# Side-chain swaps in a minibinder against UPF0235 protein UR78_C0002G0031

The site on UPF0235 protein UR78_C0002G0031 poses a problem of mixed chemistry. Across its strands and loops, flexible lysines and arginines lie among glycines and small polar residues, and a binder must make up for the water it displaces from them.

Target sequence: MRIYIKVIPRSSKNEIVKISEGEYKVKLTAPPADGEANKMLIEILAKHFDVSKSLVSIIGGKSTRKKLVEILK

Starting binder, a helical design of 87 residues: SMEEAMARVKEILAGGGTNPEPSFEMNQLLMGAIKEDPANIEKVKELKNELMEQYKGKPKVKDFTEQVLDDVIESAEDDLAAALANQ

Computed backbone of the complex, before any changes:
Amino acid sequence: MRIYIKVIPRSSKNEIVKISEGEYKVKLTAPPADGEANKMLIEILAKHFDVSKSLVSIIGGKSTRKKLVEILK
Amino acid sequence: SMEEAMARVKEILAGGGTNPEPSFEMNQLLMGAIKEDPANIEKVKELKNELMEQYKGKPKVKDFTEQVLDDVIESAEDDLAAALANQ
């Protein structure tokens, strides 16, 4: 399945909120523009959807706050 | 190019797309053009002013357009500030 993510960087805690079907807002403690934020995002999504991290891929927007993510089940 | 990105954004909005796929495409097009030349941030602001007037009679499209373009401008200015801090 494919979902759209809006990343809110430099937050006080990591948090995920469903906005609508296929749309999520994800607060991350990491800075927005490095691999740390993308790694945190993958870990949060894997936990939220109860899947292995290897099944979660950022397929678009790796360098932007708006991201397209694919989750294989 | 910025010219191509703006043309595509106008095409998407004319189609009435307000779901997440058109929003993502417009974001990626404009952020890409700004990455090539940060001066394009000002062109996005000009585009916003133009589209706010064009869609003043269609509040759903107007509000969607404003949200997308404001997000691009905020993100791009934040990225530029971070880049300058690393010089």

All structures and binding changes here come from computation, and none has been measured in the lab. Each variant is made from, and compared with, the best design so far, called the reference. Swaps are always in the binder.

(1) G17E/A82E gives a predicted gain over the starting design, which has no reliable pose. E82, in helix 4, forms a salt bridge with target R10 and rests against target P32, while E17, in a loop, makes no stable contact. The new charge pair is the likelier cause, though the swaps are not tested separately. This variant becomes the reference.

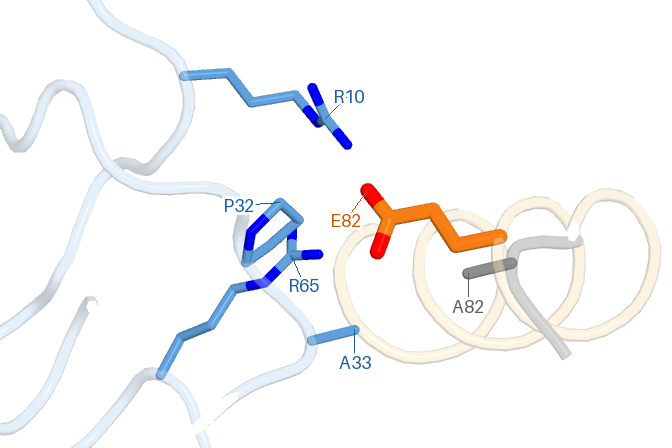
A82E with target R10, P32, A33 and R65; in close-ups the old side chain is gray, the new one orange and the target's residues blue. Dashes in these pictures mark polar contacts in a single prediction; the discussion ignores those that don't recur across predictions.

(2) E21V/Q28D/E82Q ranks far lower, and the model can no longer place the binder with confidence. In the reference, helix 2 residues E21 and Q28 respectively graze target Y4 and hydrogen-bond to target T64. Aspartate may be too short to keep that bond, and Q82 lacks the charge that pairs with target R10.

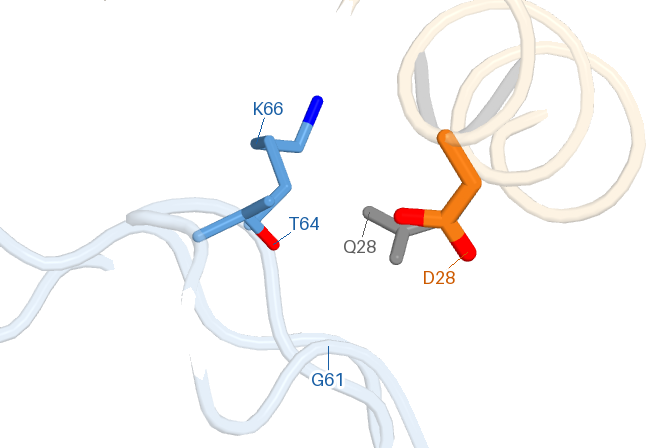
Q28D, overlaid on the reference pose, with target G61, T64 and K66.

(3) K10E/Q28V brings a large predicted loss and leaves the pose uncertain. Binder K10, in helix 1, has no stable contact to lose, whereas valine cannot replace the side-chain hydrogen bond from Q28 to target T64. Suspicion falls on Q28V, although the charge reversal may contribute.

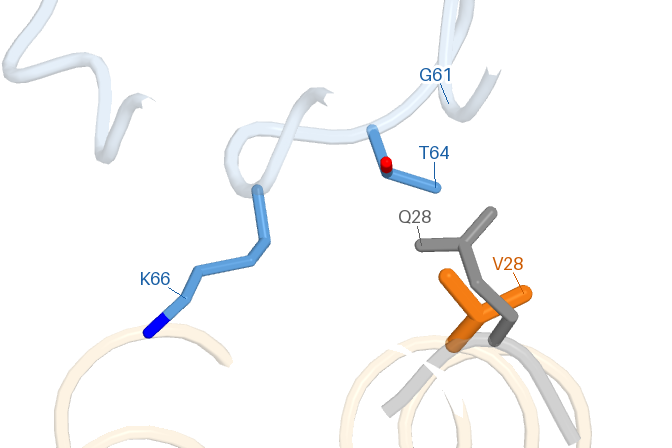
Q28V with target G61, T64 and K66.

(4) D78E leaves predicted affinity essentially unchanged. Either acid at this helix 4 position forms a salt bridge with target R65, whose flexibility probably accommodates the extra methylene. The reference keeps D78.

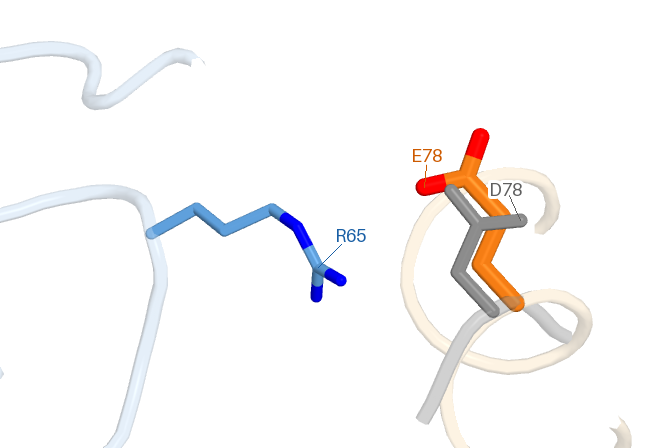
D78E with target R65.

(5) M31Q/D78E/E82K underperforms badly in silico, with no dependable pose. D78E is tolerated alone, which points to the other swaps. Glutamine makes a polar side chain of M31, which lies against target T64 from helix 2, and K82 puts a positive charge where glutamate paired with target R10.

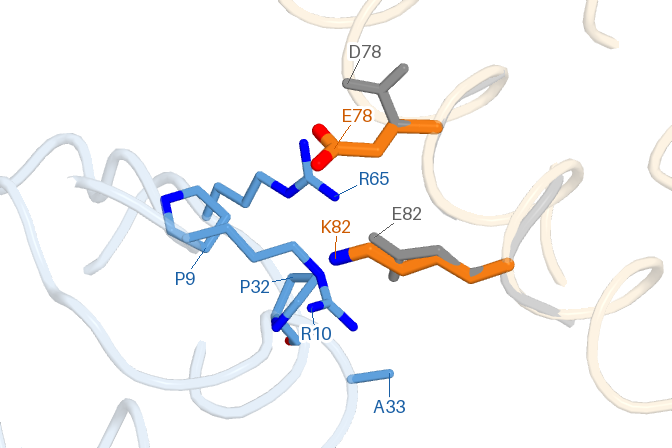
E82K and D78E, overlaid on the reference pose, with target P9, R10, P32, A33 and R65.

(6) With F24W/E82D, predicted affinity decreases sharply and the binding mode is unresolved. F24, in helix 2, nestles among target Y4, G60, K66, K67 and L68, where a larger indole may not fit. D82 keeps its charge but may fall short of target R10. Either could account for the loss.

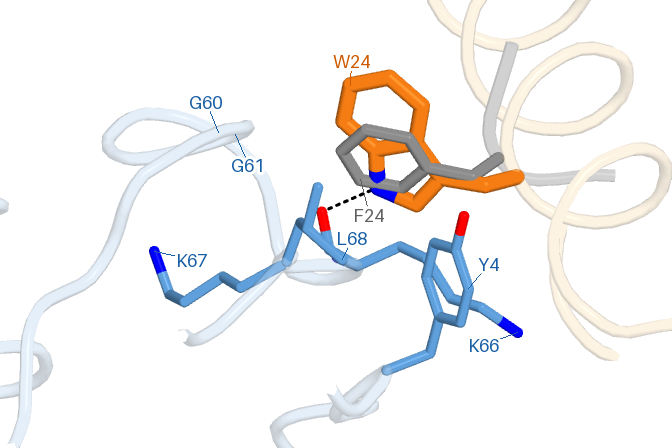
F24W with target Y4, G60, G61, K66, K67 and L68.

(7) S23H/M31V/D78S ranks far lower and yields no trustworthy complex. Histidine adds bulk where S23, in helix 2, just brushes target K66. Valine has less reach toward target T64 than M31 and suits a helix less well, and serine gives up the salt bridge from D78 to target R65. The effects cannot be separated.

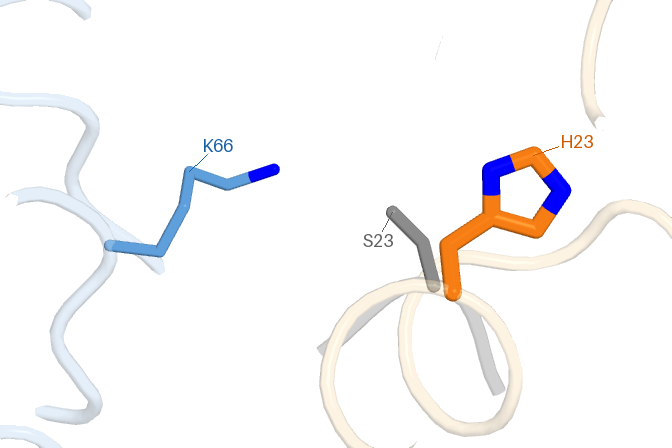
S23H, overlaid on the reference pose, with target K66.

(8) S75E produces a large predicted gain. The serine, in helix 4, hardly reaches target R65, but glutamate lies along target T64 and R65 and hydrogen-bonds to the R65 backbone. Binder F24 also gains contact with target G61, while binder D79 loses its salt bridge to R65. A bond to the backbone plausibly fixes this loop more precisely than one to a mobile side chain. E75 is carried forward in the new reference.

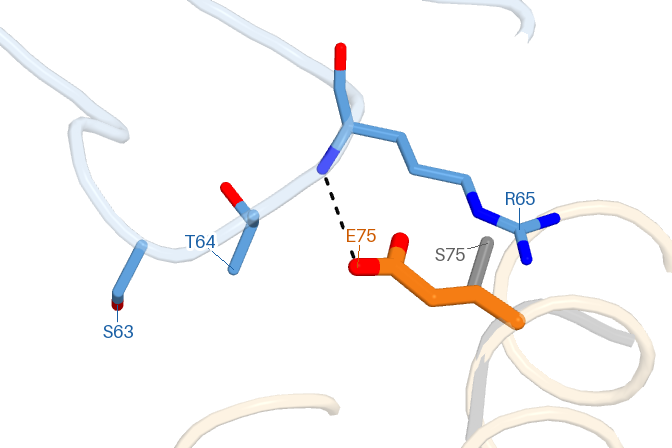
S75E with target S63, T64 and R65.

(9) For E21Y/N27Q/D71E the outcome is a large predicted loss, with no reliable pose. In the reference, E21 skims target Y4, N27 in helix 2 leans on target K66, and D71 in helix 4 forms a salt bridge with target K6. Every swap enlarges a side chain, so crowding is possible even where the chemistry is conserved.

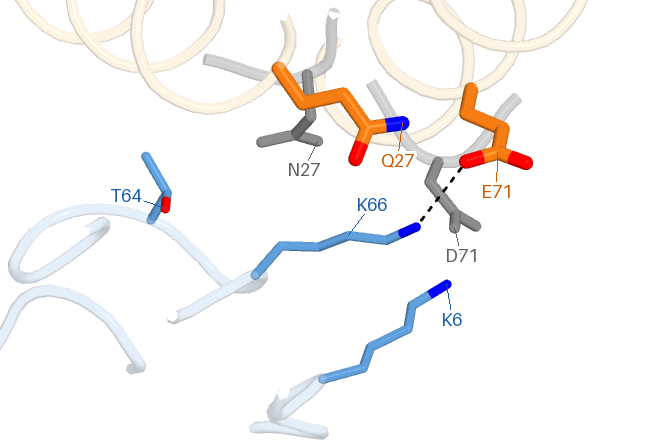
D71E and N27Q with target K6, T64 and K66.

(10) Q28E/E75D/E82Y ranks far lower, although the binder still docks. E28 touches target G61 in place of the hydrogen bond to T64. D75 pairs with target K6 and R65 but loses T64 and the backbone bond, and Y82 only packs against target R10. Binder F24 loses target G60 and G61, and binder P20 loses target E23. New salt bridges from binder E21, D78 and D79 apparently cannot compensate for the poorer fit.

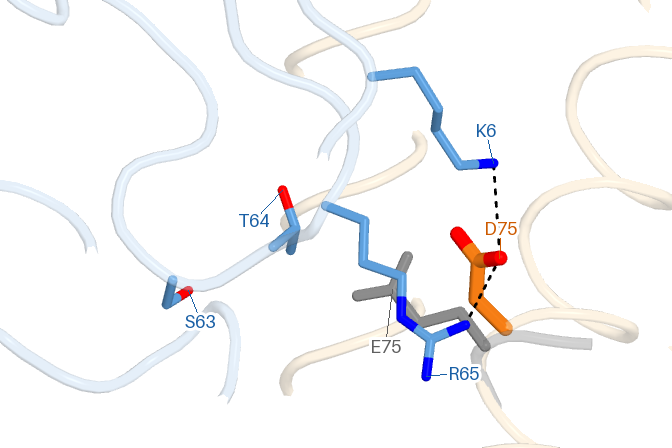
E75D with target K6, S63, T64 and R65.

(11) Predicted affinity decreases steeply with E75L/E82T, and the binder's placement becomes uncertain. Leucine offers packing surface but cannot take over the hydrogen bond to the backbone of target R65, and threonine cannot form the salt bridge with target R10. Helix 4 probably suffers from losing these acids, in unknown proportion.

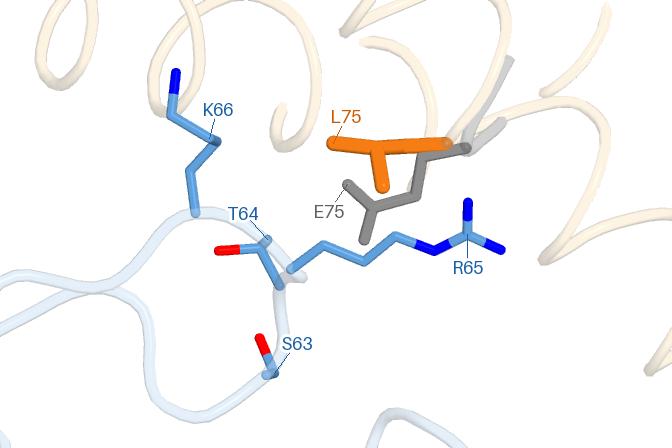
E75L, overlaid on the reference pose, with target S63, T64, R65 and K66.

(12) E21M/E75Y strongly underperforms in silico, without a convincing pose. Binder E21 makes only glancing contact with target Y4, so the likelier cause is Y75, whose rigid ring is a poor substitute for a carboxylate at the backbone of target R65.

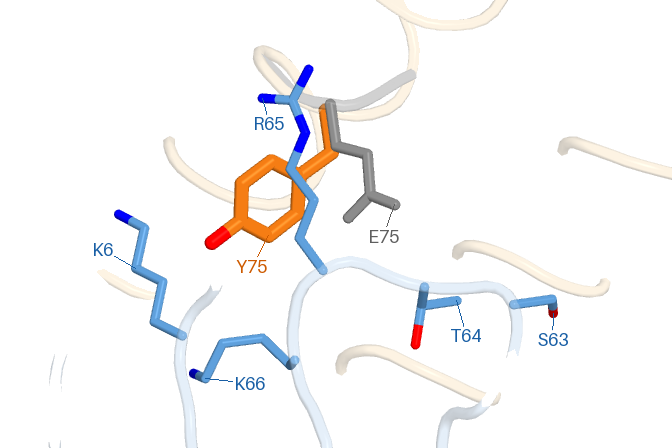
E75Y, overlaid on the reference pose, with target K6, S63, T64, R65 and K66.

(13) E4A ranks level with the reference. Neither side chain at this helix 1 position engages the target steadily. A hydrogen bond appears between binder S23 and target K66 without evident benefit, and the swap is not kept.

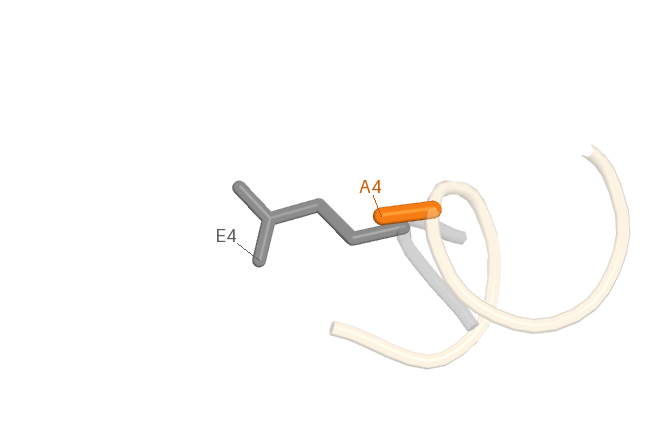
E4A, with no target residue close enough to be drawn.

(14) M31Q gives a large predicted loss. Glutamine still contacts target T64, but binder E75 no longer does, and the loss comes despite new salt bridges from binder D78 to target R10 and from D79 to R65. Nonpolar methionine may seat the T64 loop better than an amide can. This swap could also explain much of the loss in variant 5.

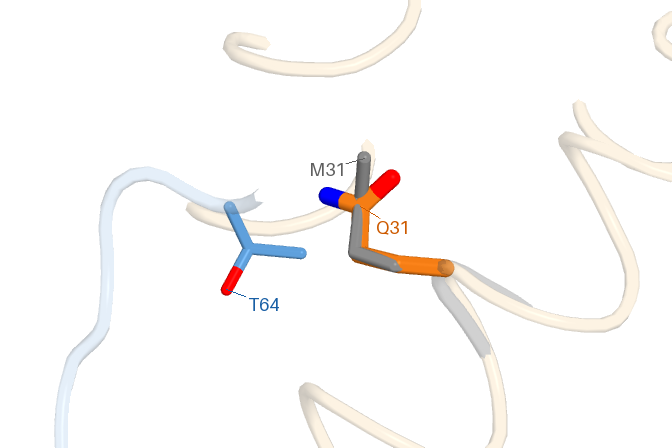
M31Q with target T64.

(15) P22A/E46K/V61I outperforms the reference by a wide margin in silico. These positions, in helices 2, 3 and 4 respectively, make no stable target contact before or after. Binder S23 gains a hydrogen bond to target K66, but it does so in variant 13 too, so the contacts do not explain the gain. An effect on the binder's own fold is conceivable. All three swaps enter the reference.

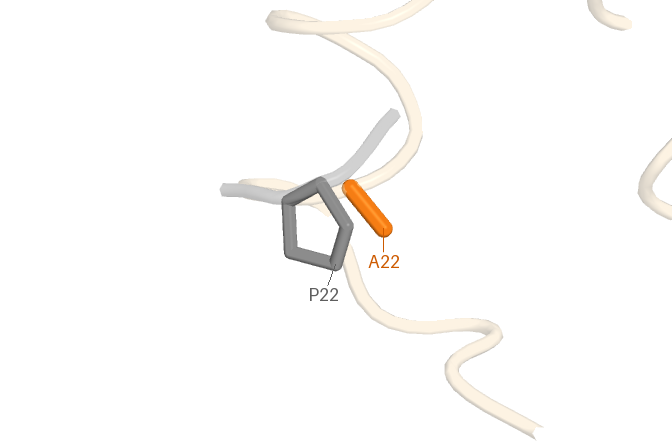
P22A, with no target residue close enough to be drawn.

(16) F24M/M31F/D78T ranks far lower, with no well-defined pose. Methionine replaces the flat ring that covers target G60, G61 and their neighbours, phenylalanine brings rigid bulk to the contact with target T64, and threonine removes a charge partner for target R65. Any of these could be responsible.

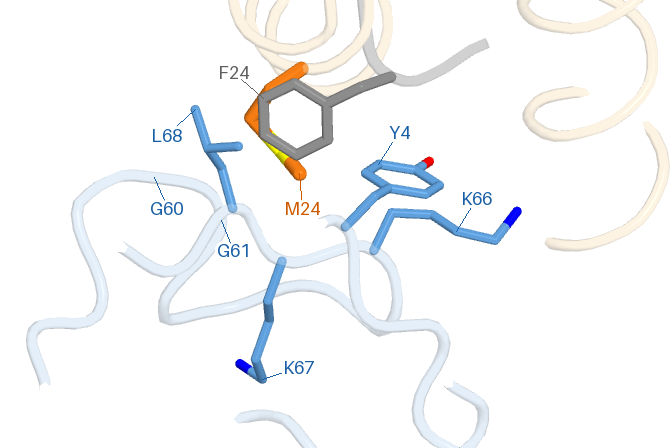
F24M with target Y4, G60, G61, K66, K67 and L68.

(17) A large predicted loss follows P20A/E21L/E75R, and the pose is again doubtful. Alanine removes the ring with which P20, in helix 2, meets target Y4 and E23, while leucine alters the marginal contact of E21 with Y4. Arginine replaces the acceptor for the backbone of target R65 with a positive group that R65 would likely repel.

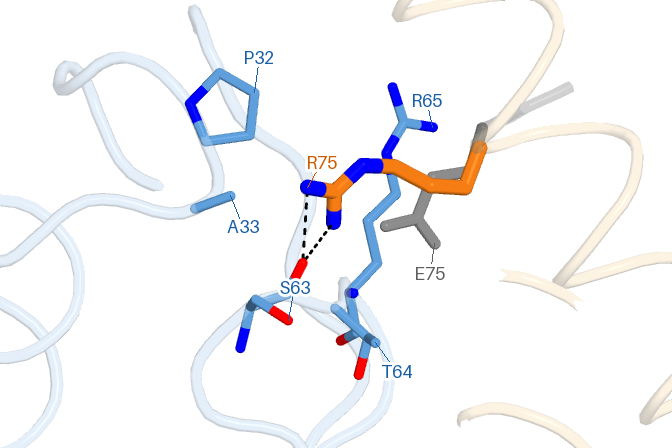
E75R with target P32, A33, S63, T64 and R65.

(18) P20D/D71S lowers predicted affinity greatly and leaves no credible pose. D20 would bring a negative charge near target E23, where proline packs in the reference, and S71 forfeits the salt bridge with target K6. Both changes look electrostatically unfavorable, but neither is isolated.

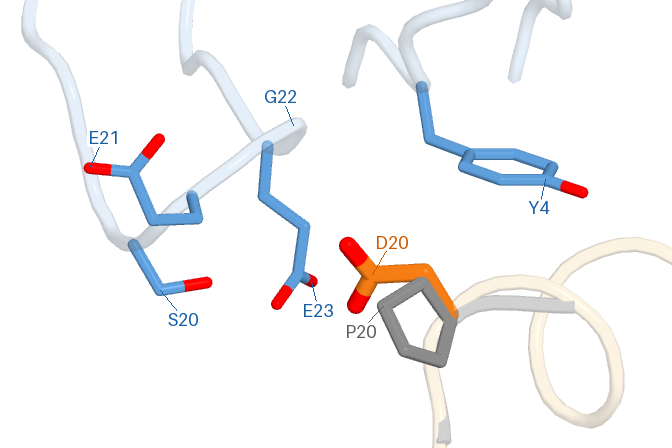
P20D, overlaid on the reference pose, with target Y4, S20, E21, G22 and E23.

(19) E75D gives a clear predicted loss. Aspartate still touches target R65 and gains a salt bridge to target K6, but loses the T64 packing and the bond to the R65 backbone. Elsewhere, binder D79 pairs with R65 and binder S23 releases target K66. Since the charge is unchanged, glutamate's extra reach appears to be what matters.

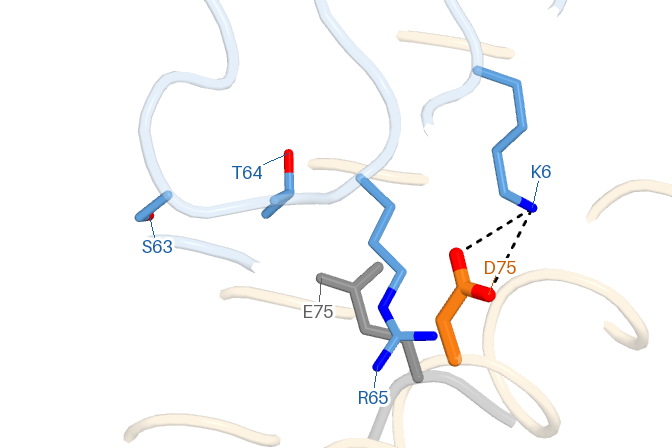
E75D with target K6, S63, T64 and R65.

The best design overall is variant 15, which carries G17E/P22A/E46K/V61I/S75E/A82E. It ranks far higher than the start and has a confidently predicted interface.

Final sequence: SMEEAMARVKEILAGGETNPEASFEMNQLLMGAIKEDPANIEKVKKLKNELMEQYKGKPKIKDFTEQVLDDVIEEAEDDLAEALANQ

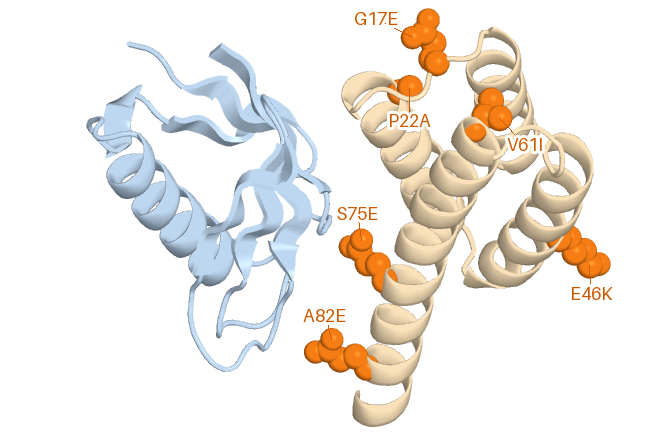
The final complex, with the target in pale blue, the binder in pale orange and side chains that differ from the start as orange spheres.

The predictions favor a binder that packs closely with one helix and presents acids from another. On helix 2, F24 covers target Y4, G60, G61, K66, K67 and L68, P20 meets Y4 and E23, and nonpolar M31 rests on T64. Polar side chains complete this face, with binder S23 and N27 at target K66, Q28 at T64 and K35 at S63. On helix 4, binder D71, D78 and E82 pair with target K6, R65 and R10 respectively, and E75 reaches the R65 backbone.

Single swaps give the firmest guidance: glutamate is favored over serine or aspartate at 75, methionine over glutamine at 31, and either acid serves at 78. Combined swaps suggest, less firmly, avoiding neutral or positive replacements for the helix 4 acids, changes to the rings at 20 and 24, and loss of the amide at 28. Extra salt bridges are not predicted to make up for lost packing and backbone hydrogen bonding, and positions away from the interface can still improve the predicted binding.